User: The target is a DUF961 domain-containing protein from Pseudonocardiaceae.

Target sequence: MRNIPCDLSNYTARVAEVPGVKMGKDDQGREFEVTDRQTGEKKFVASLFLKAKVRGEKGEEVRFTLDADPGEGFEEGMVVELVAPRMSPYSFKNGNGETVSGVSFAAVGLKPVGASF

Starting minibinder: EEEEEEEEGDYQKVSPKLLINLIMNLGYLQEEAEELLKEVDKGSPEDEEKYYKKALKLFEKAVKELEEQQ

This is the structural model for those sequences.
């Protein structure tokens, strides 16, 4: 079980970098659009500034992979909500044989908050 | 060689505090997560890499225990 549900209810999320298509590189260095293997949808990436709702806490920028196109109209600084966010431990050995570890973050999509109509 | 980490896709580092808070939100290893958070709150910024590695180990432990309880 690698995709652990991520409860962000105690954080506010703001767009740091607007969503764009997730790009990969093939063995020849050519870029290609990454797709979800199960759905065939193009994956997107957005950077969100996550800030704890506790006063005095610093925020930080976190990159999220989105399972599909989240729609248009996102702007830097816009308050947003992640749809079904999740996280996974991530590790690999680099070229020096050292284990590098981190976290991957993903969500089904992204919705504006406060951009009601 | 120089940009291997970019080709690994989703990898990123986050603050120890963010990661610990997310672990606590899982409801697993609550006491261990709270203790580590106290260490982070008392620690200096110079120790952030140490606390990040501790938080990652705790996260991996929580994931493993979740997998074992299925």
């Amino acid at each position: 079980m690698r995709n652990i549900p991520c409860d962000l209810s105690n954080y506010t999320a703001r767009v740091a970098e607007v969503p764009g298509v997730k790009m990969g590189k093939d063995d020849q260095g050519r870029e290609f659009e990454v797709t979800d293997r199960q759905t065939g949808e193009k994956k997107f990436v957005a950077s969100l500034f996550l800030k704890a709702k506790v006063r005095g806490e610093k925020g930080e920028e976190v990159r999220f992979t989105l399972d599909a196109d989240p729609g248009e109209g996102f702007e830097e600084g816009m308050v947003v909500e992640l749809v079904a966010p999740r996280m996974s431990p991530y590790s690999f050995k680099n070229g020096n044989g050292e284990t590098v570890s981190g976290v991957s973050f993903a969500a089904v999509g992204l919705k504006p908050v406060g951009a009601s109509f | 060689e120089e940009e291997e980490e970019e080709e690994e896709g989703d990898y990123q580092k986050v603050s120890p505090k963010l990661l610990i808070n997310l672990i606590m939100n899982l409801g697993y290893l609550q006491e261990e997560a709270e203790e580590l958070l106290k260490e982070v709150d008392k620690g200096s910024p110079e120790d952030e890499e140490k606390y990040y590695k501790k938080a990652l180990k705790l996260f991996e432990k929580a994931v493993k225990e979740l997998e074992e309880q299925q």

Advisor: All structures and binding outcomes here are predictions, with no experimental measurements behind them.

User: Is the candidate with V14A, N25E and F59Y predicted to be a poorer binder than the starting design?

Advisor: Yes, it is predicted to be far poorer. In the starting design, V14 rests on target F105, N25 hydrogen-bonds to the backbone of target D7, and F59 covers target M87, S88, P89 and V103. The candidate has no reliable pose, so repulsion between E25 and target D7 is only one possible cause.

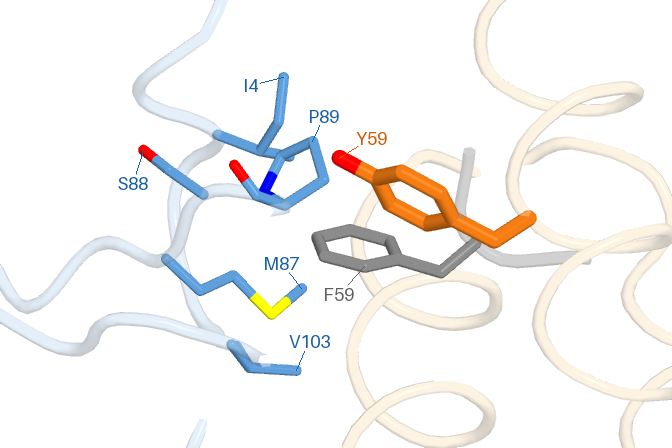
F59Y is overlaid on the earlier pose, with the old side chain gray, the new one orange and target residues, including M87, P89 and V103, blue. Only one of the repeated predictions is pictured each time, with dashes for its possible hydrogen bonds; the text counts only contacts that most of the models share.

User: If we make D10L, L22F and F59W, do we lose predicted affinity?

Advisor: Yes, predicted affinity falls. D10L removes a salt bridge to target K22. F22 newly reaches target C6 and L8, and W59 reaches target I4, but binder L19, L26 and L56 lose contacts. The larger rings may keep their neighbours from settling.

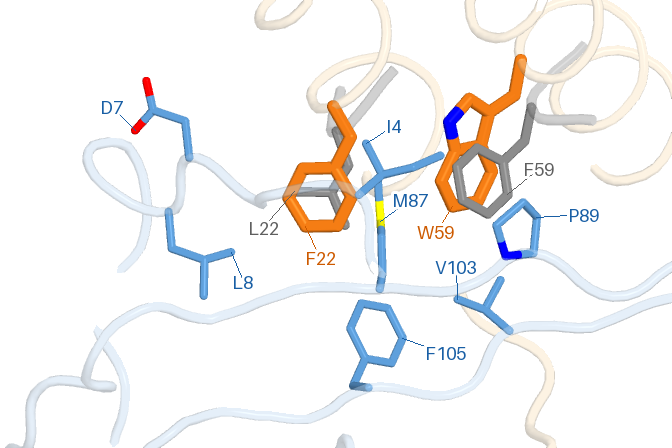
L22F and F59W are shown with target I4, L8, M87 and F105.

User: Is weaker binding expected with L18M, L22E and Y52A?

Advisor: Yes, much weaker binding is predicted, and no dependable pose emerges. Originally, L18 lies against target Y11 and E60, L22 meets target M87 and F105, and Y52 only grazes the surface. Putting a charge into L22's hydrophobic site is a plausible culprit.

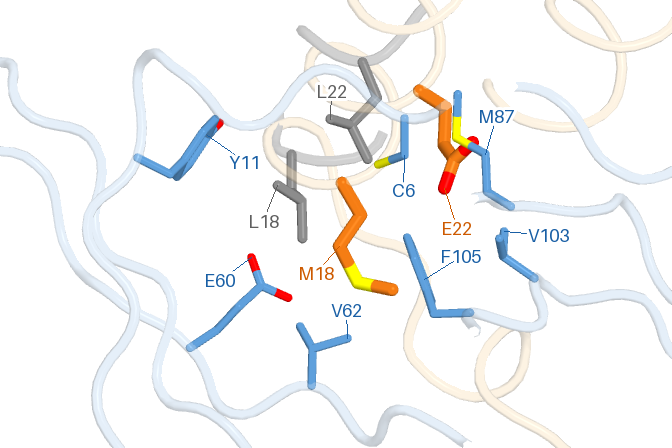
L22E and L18M are overlaid on the earlier pose beside target Y11, E60, M87 and F105.

User: Gain, loss or no change from N25R, L56M and F59L?

Advisor: A predicted gain, and this candidate becomes the parent sequence. R25 replaces a backbone hydrogen bond with a salt bridge to target D7. M56 keeps target S101 and G102 and adds V103, while the smaller L59 retains target M87 and P89. Charge pairing and a better hydrophobic fit may both help, but the pose shifts and no mutation can be credited alone.

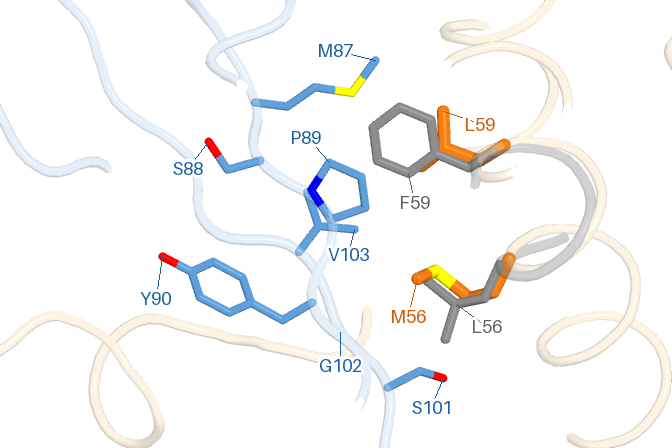
F59L and L56M are shown with target M87, P89, S101 and V103.

User: Predict the direction in which E7V, Q12K and L26F shift affinity.

Advisor: Downward; predicted affinity drops steeply. Q12 lies against target V62 and R63 and hydrogen-bonds to the backbones of target R63 and V103, whereas K12 merely brushes V103. Losing that anchor probably outweighs V7's new contact with target K22. F26 keeps target I4 but not M87.

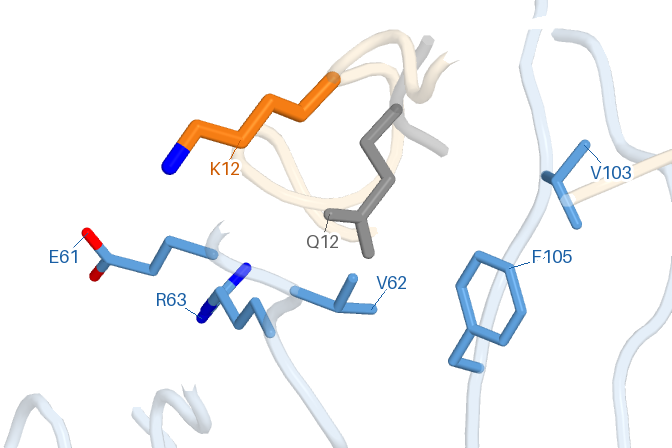
Q12K is shown with target V62, R63 and V103.

User: Do E5W, Y52T and L66Y disrupt the modelled association with the target?

Advisor: No, predicted association is strongly promoted, and all three mutations join the parent sequence. Y66 extends leucine's contact with target I4 to P5, and binder E67 also settles against I4. W5 makes no lasting contact, and T52 gives up a hydrogen bond to the backbone of target S101. An aromatic ring against proline is often favorable, but the contacts don't fully explain so large a gain.

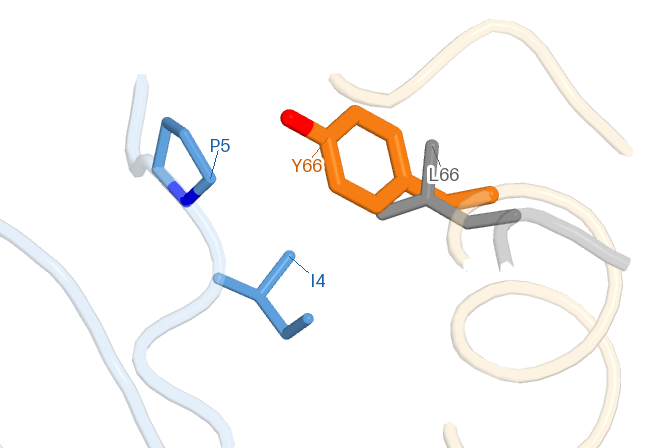
L66Y is shown with target I4 and P5.

User: Is the candidate with E7V, Q12L and L18F expected to be a poorer binder than this parent sequence?

Advisor: Yes, a far poorer one in the predictions. F18 spreads onto target L8, L50, V62 and F105, but V7 nearly loses target Y90, and L12 loses the hydrogen bonds to target R63 and V103. That again suggests Q12 matters, although E7V accompanies both of its replacements.

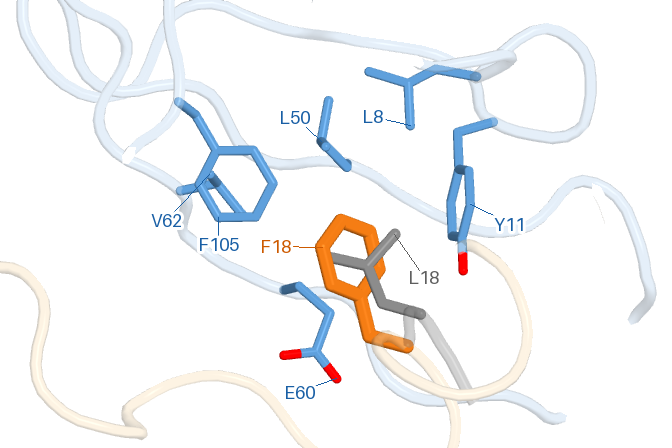
L18F is shown with target L8, Y11, L50, V62 and F105.

User: If we make E7L, D10G and K53Q, do we lose predicted affinity?

Advisor: Yes, computed affinity falls sharply. L7 leaves target Y90, and G10 trades the salt bridge with target K22 for a backbone hydrogen bond to target S104. Q53 gains a hydrogen bond to target S101. The pose shifts and binder E67 loses target I4, so the cost may be spread across the interface.

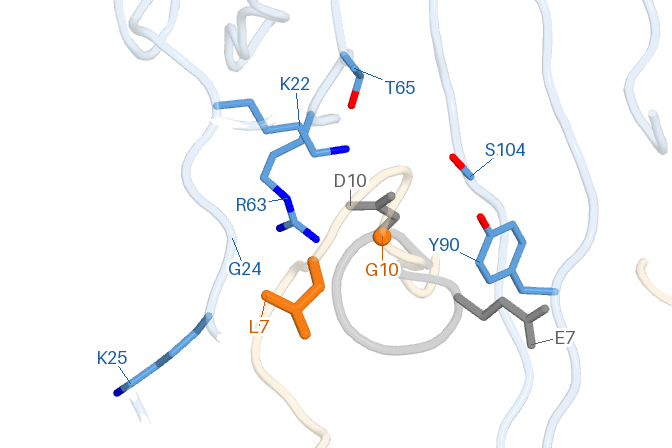
D10G and E7L are shown with target K22, Y90 and S104.

User: Would E4D, N21Q and L59F be expected to weaken binding?

Advisor: Yes, far weaker binding is predicted. Position 4 stays off the interface, and N21Q moves a hydrogen bond from target N10 to target Y11. F59 reaches beyond target M87 to S88, P89 and V103, yet binder E67 loses target I4. The ring may alter how that helix sits; more contact need not mean a better fit.

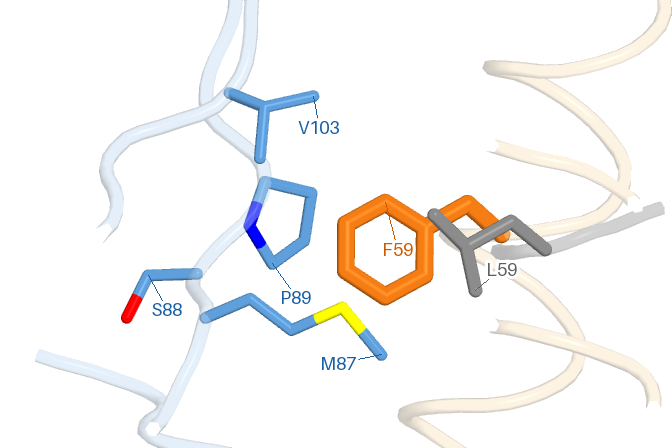
L59F is shown with target M87, S88, P89 and V103.

User: Gain, loss or no change from M56I, L59F and Y66M?

Advisor: A large predicted loss. I56 no longer reaches target V103, and M66 lacks tyrosine's contact with target P5. F59 adds target I4 and P89, but the pose moves and binder E60 loses its salt bridge to target R2. All three mutations share one helix and may together unsettle it.

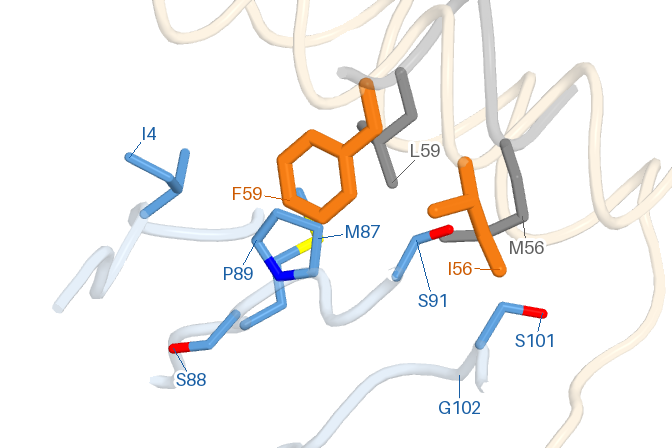
M56I and L59F are shown with target I4, M87, P89 and S101.

User: Which way are E3D, E8S and L59V predicted to shift affinity?

Advisor: Downward; affinity is expected to drop greatly. Position 3 has no stable contact either way, and S8 sits more firmly on target F92. V59 exchanges target M87 for P89, and binder E60 again loses target R2. Valine, shorter and less suited to helices, may fit less well than leucine.

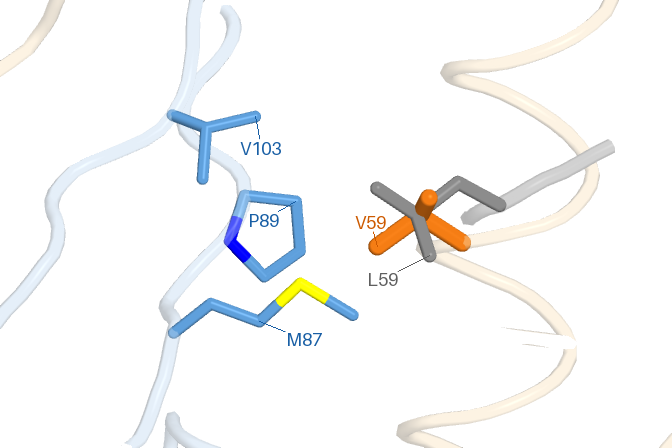
L59V is shown with target M87, P89 and V103.

User: Do D10G, L18F and R25N disrupt the predicted association?

Advisor: Yes, modelled association is severely disrupted. F18 broadens its hydrophobic contacts, but the salt bridges from binder D10, K17 and R25 to target K22, E57 and D7, respectively, disappear. N25 hydrogen-bonds to target N10 and the D7 backbone, which apparently does not compensate.

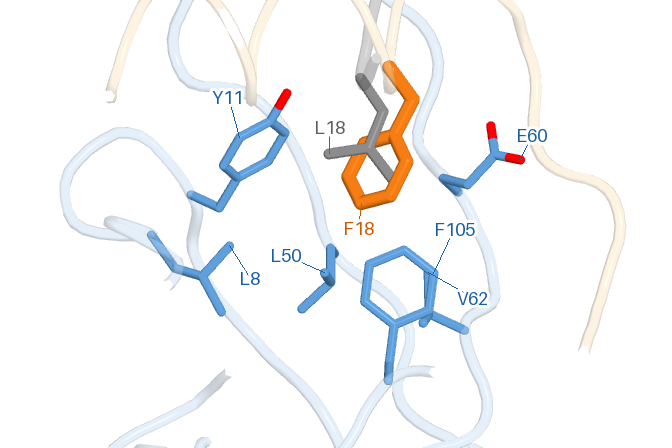
L18F is shown with target Y11, L50, E60, V62 and F105.

User: Would the candidate with E7G, D10G and D47E be expected to bind less well?

Advisor: No, comparable binding is predicted, and the parent sequence stays. The glycines give up contact with target Y90 and the salt bridge to target K22, while binder Q12 gains target F105. Position 47 remains off the interface. E7 and D10 thus look dispensable, and D10G alone is unlikely to explain the earlier losses.

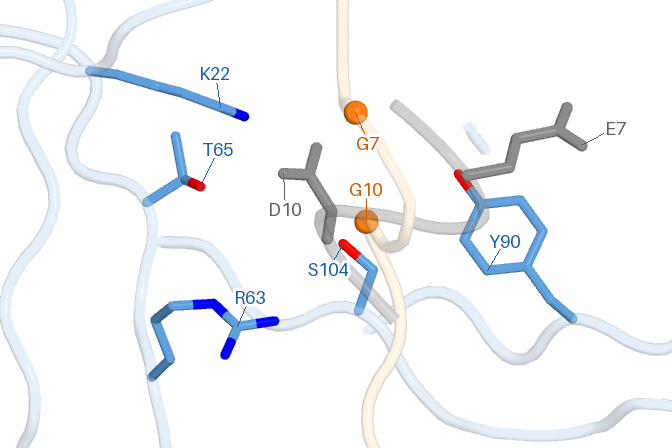
D10G and E7G are shown with target K22, Y90 and S104.

User: Gain, loss or no change from Y11V, L18Q and E67Q?

Advisor: A large predicted loss, with no trustworthy pose. In the parent sequence, binder Y11 rests on target Y90 and G102, L18 meets target Y11 and E60, and E67 pairs with target R2. Removing the ring, the hydrophobic side chain or the charge could each contribute.

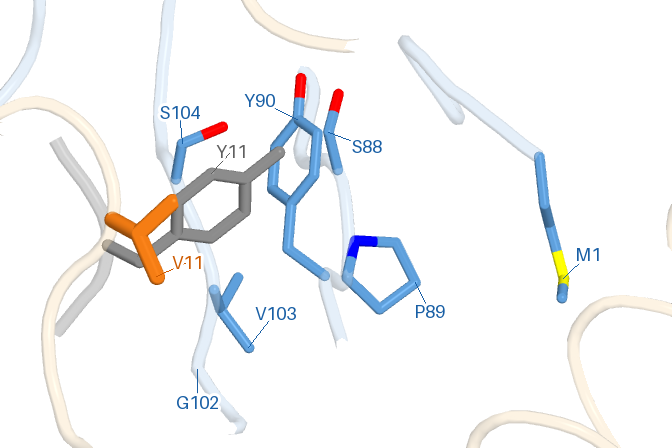
Binder Y11V is shown with target Y90 and G102.

User: Predict how K17N, L18F and Y66F shift affinity.

Advisor: In neither direction; predicted affinity is about the same, so the parent sequence is kept. N17 loses the salt bridge to target E57, perhaps offset by F18 reaching target L8, L50, V62 and F105. F66 still covers target I4 and P5, suggesting that the ring matters more than the hydroxyl.

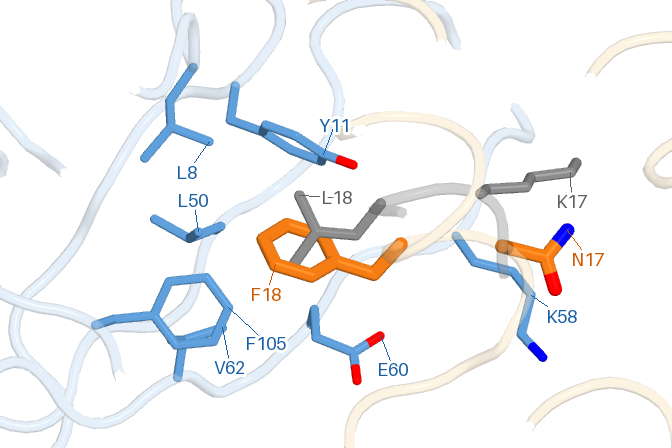
L18F and K17N are shown with target Y11, L50, K58 and F105.

User: Do E2Q, Y11T and L22W disrupt the modelled association?

Advisor: Yes, predicted association is badly disrupted. Position 2 stays out of contact. T11 keeps target G102 but loses Y90, while W22 adds target L8 and V103 to leucine's contacts. The missing ring at 11 or excess bulk at 22 could be responsible.

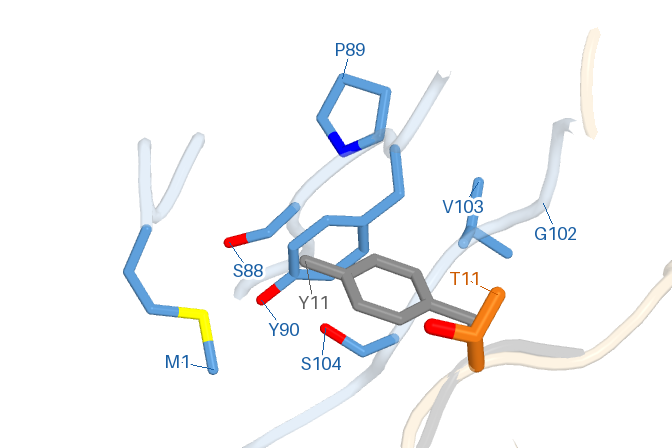
Binder Y11T is shown with target Y90, G102 and V103.

User: Which design comes out best, and what does this target want from a binder?

Advisor: The best carries E5W, N25R, Y52T, L56M, F59L and L66Y. It has a confidently modelled interface and is predicted to bind far better than the start.

Final sequence: EEEEWEEEGDYQKVSPKLLINLIMRLGYLQEEAEELLKEVDKGSPEDEEKYTKKAMKLLEKAVKEYEEQQ

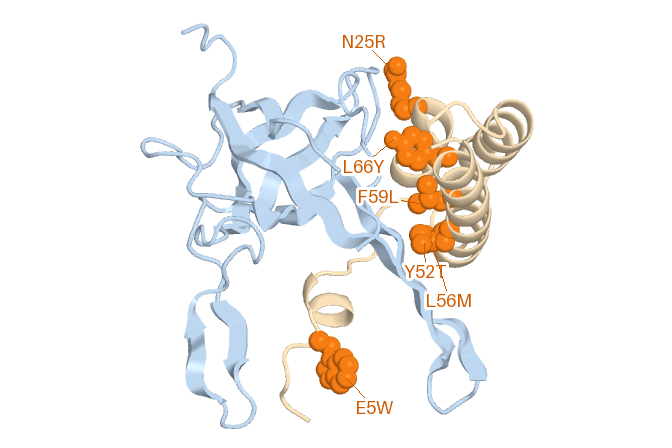
The final complex shows the target in pale blue and the binder in pale orange, with mutated side chains as orange spheres.

Because mutations come in groups, each position's role is an inference. In the binder's loop, the predictions favor an aromatic residue at 11 against target Y90, and glutamine at 12 bonding to the backbone of the target's strands. In the next helix they favor leucine or phenylalanine at 18 beside target Y11, leucine at 22 on target M87 and F105, and arginine at 25 opposite target D7.

Along the last helix, they favor methionine at 56 reaching target V103, leucine at 59 on target M87, an aromatic ring at 66 over target I4 and P5, and glutamates at 60 and 67 near target R2. They disfavor replacing binder Y11 or Q12, adding charge or bulk at 22, removing the positive charge at 25, and placing an aromatic residue or valine at 59.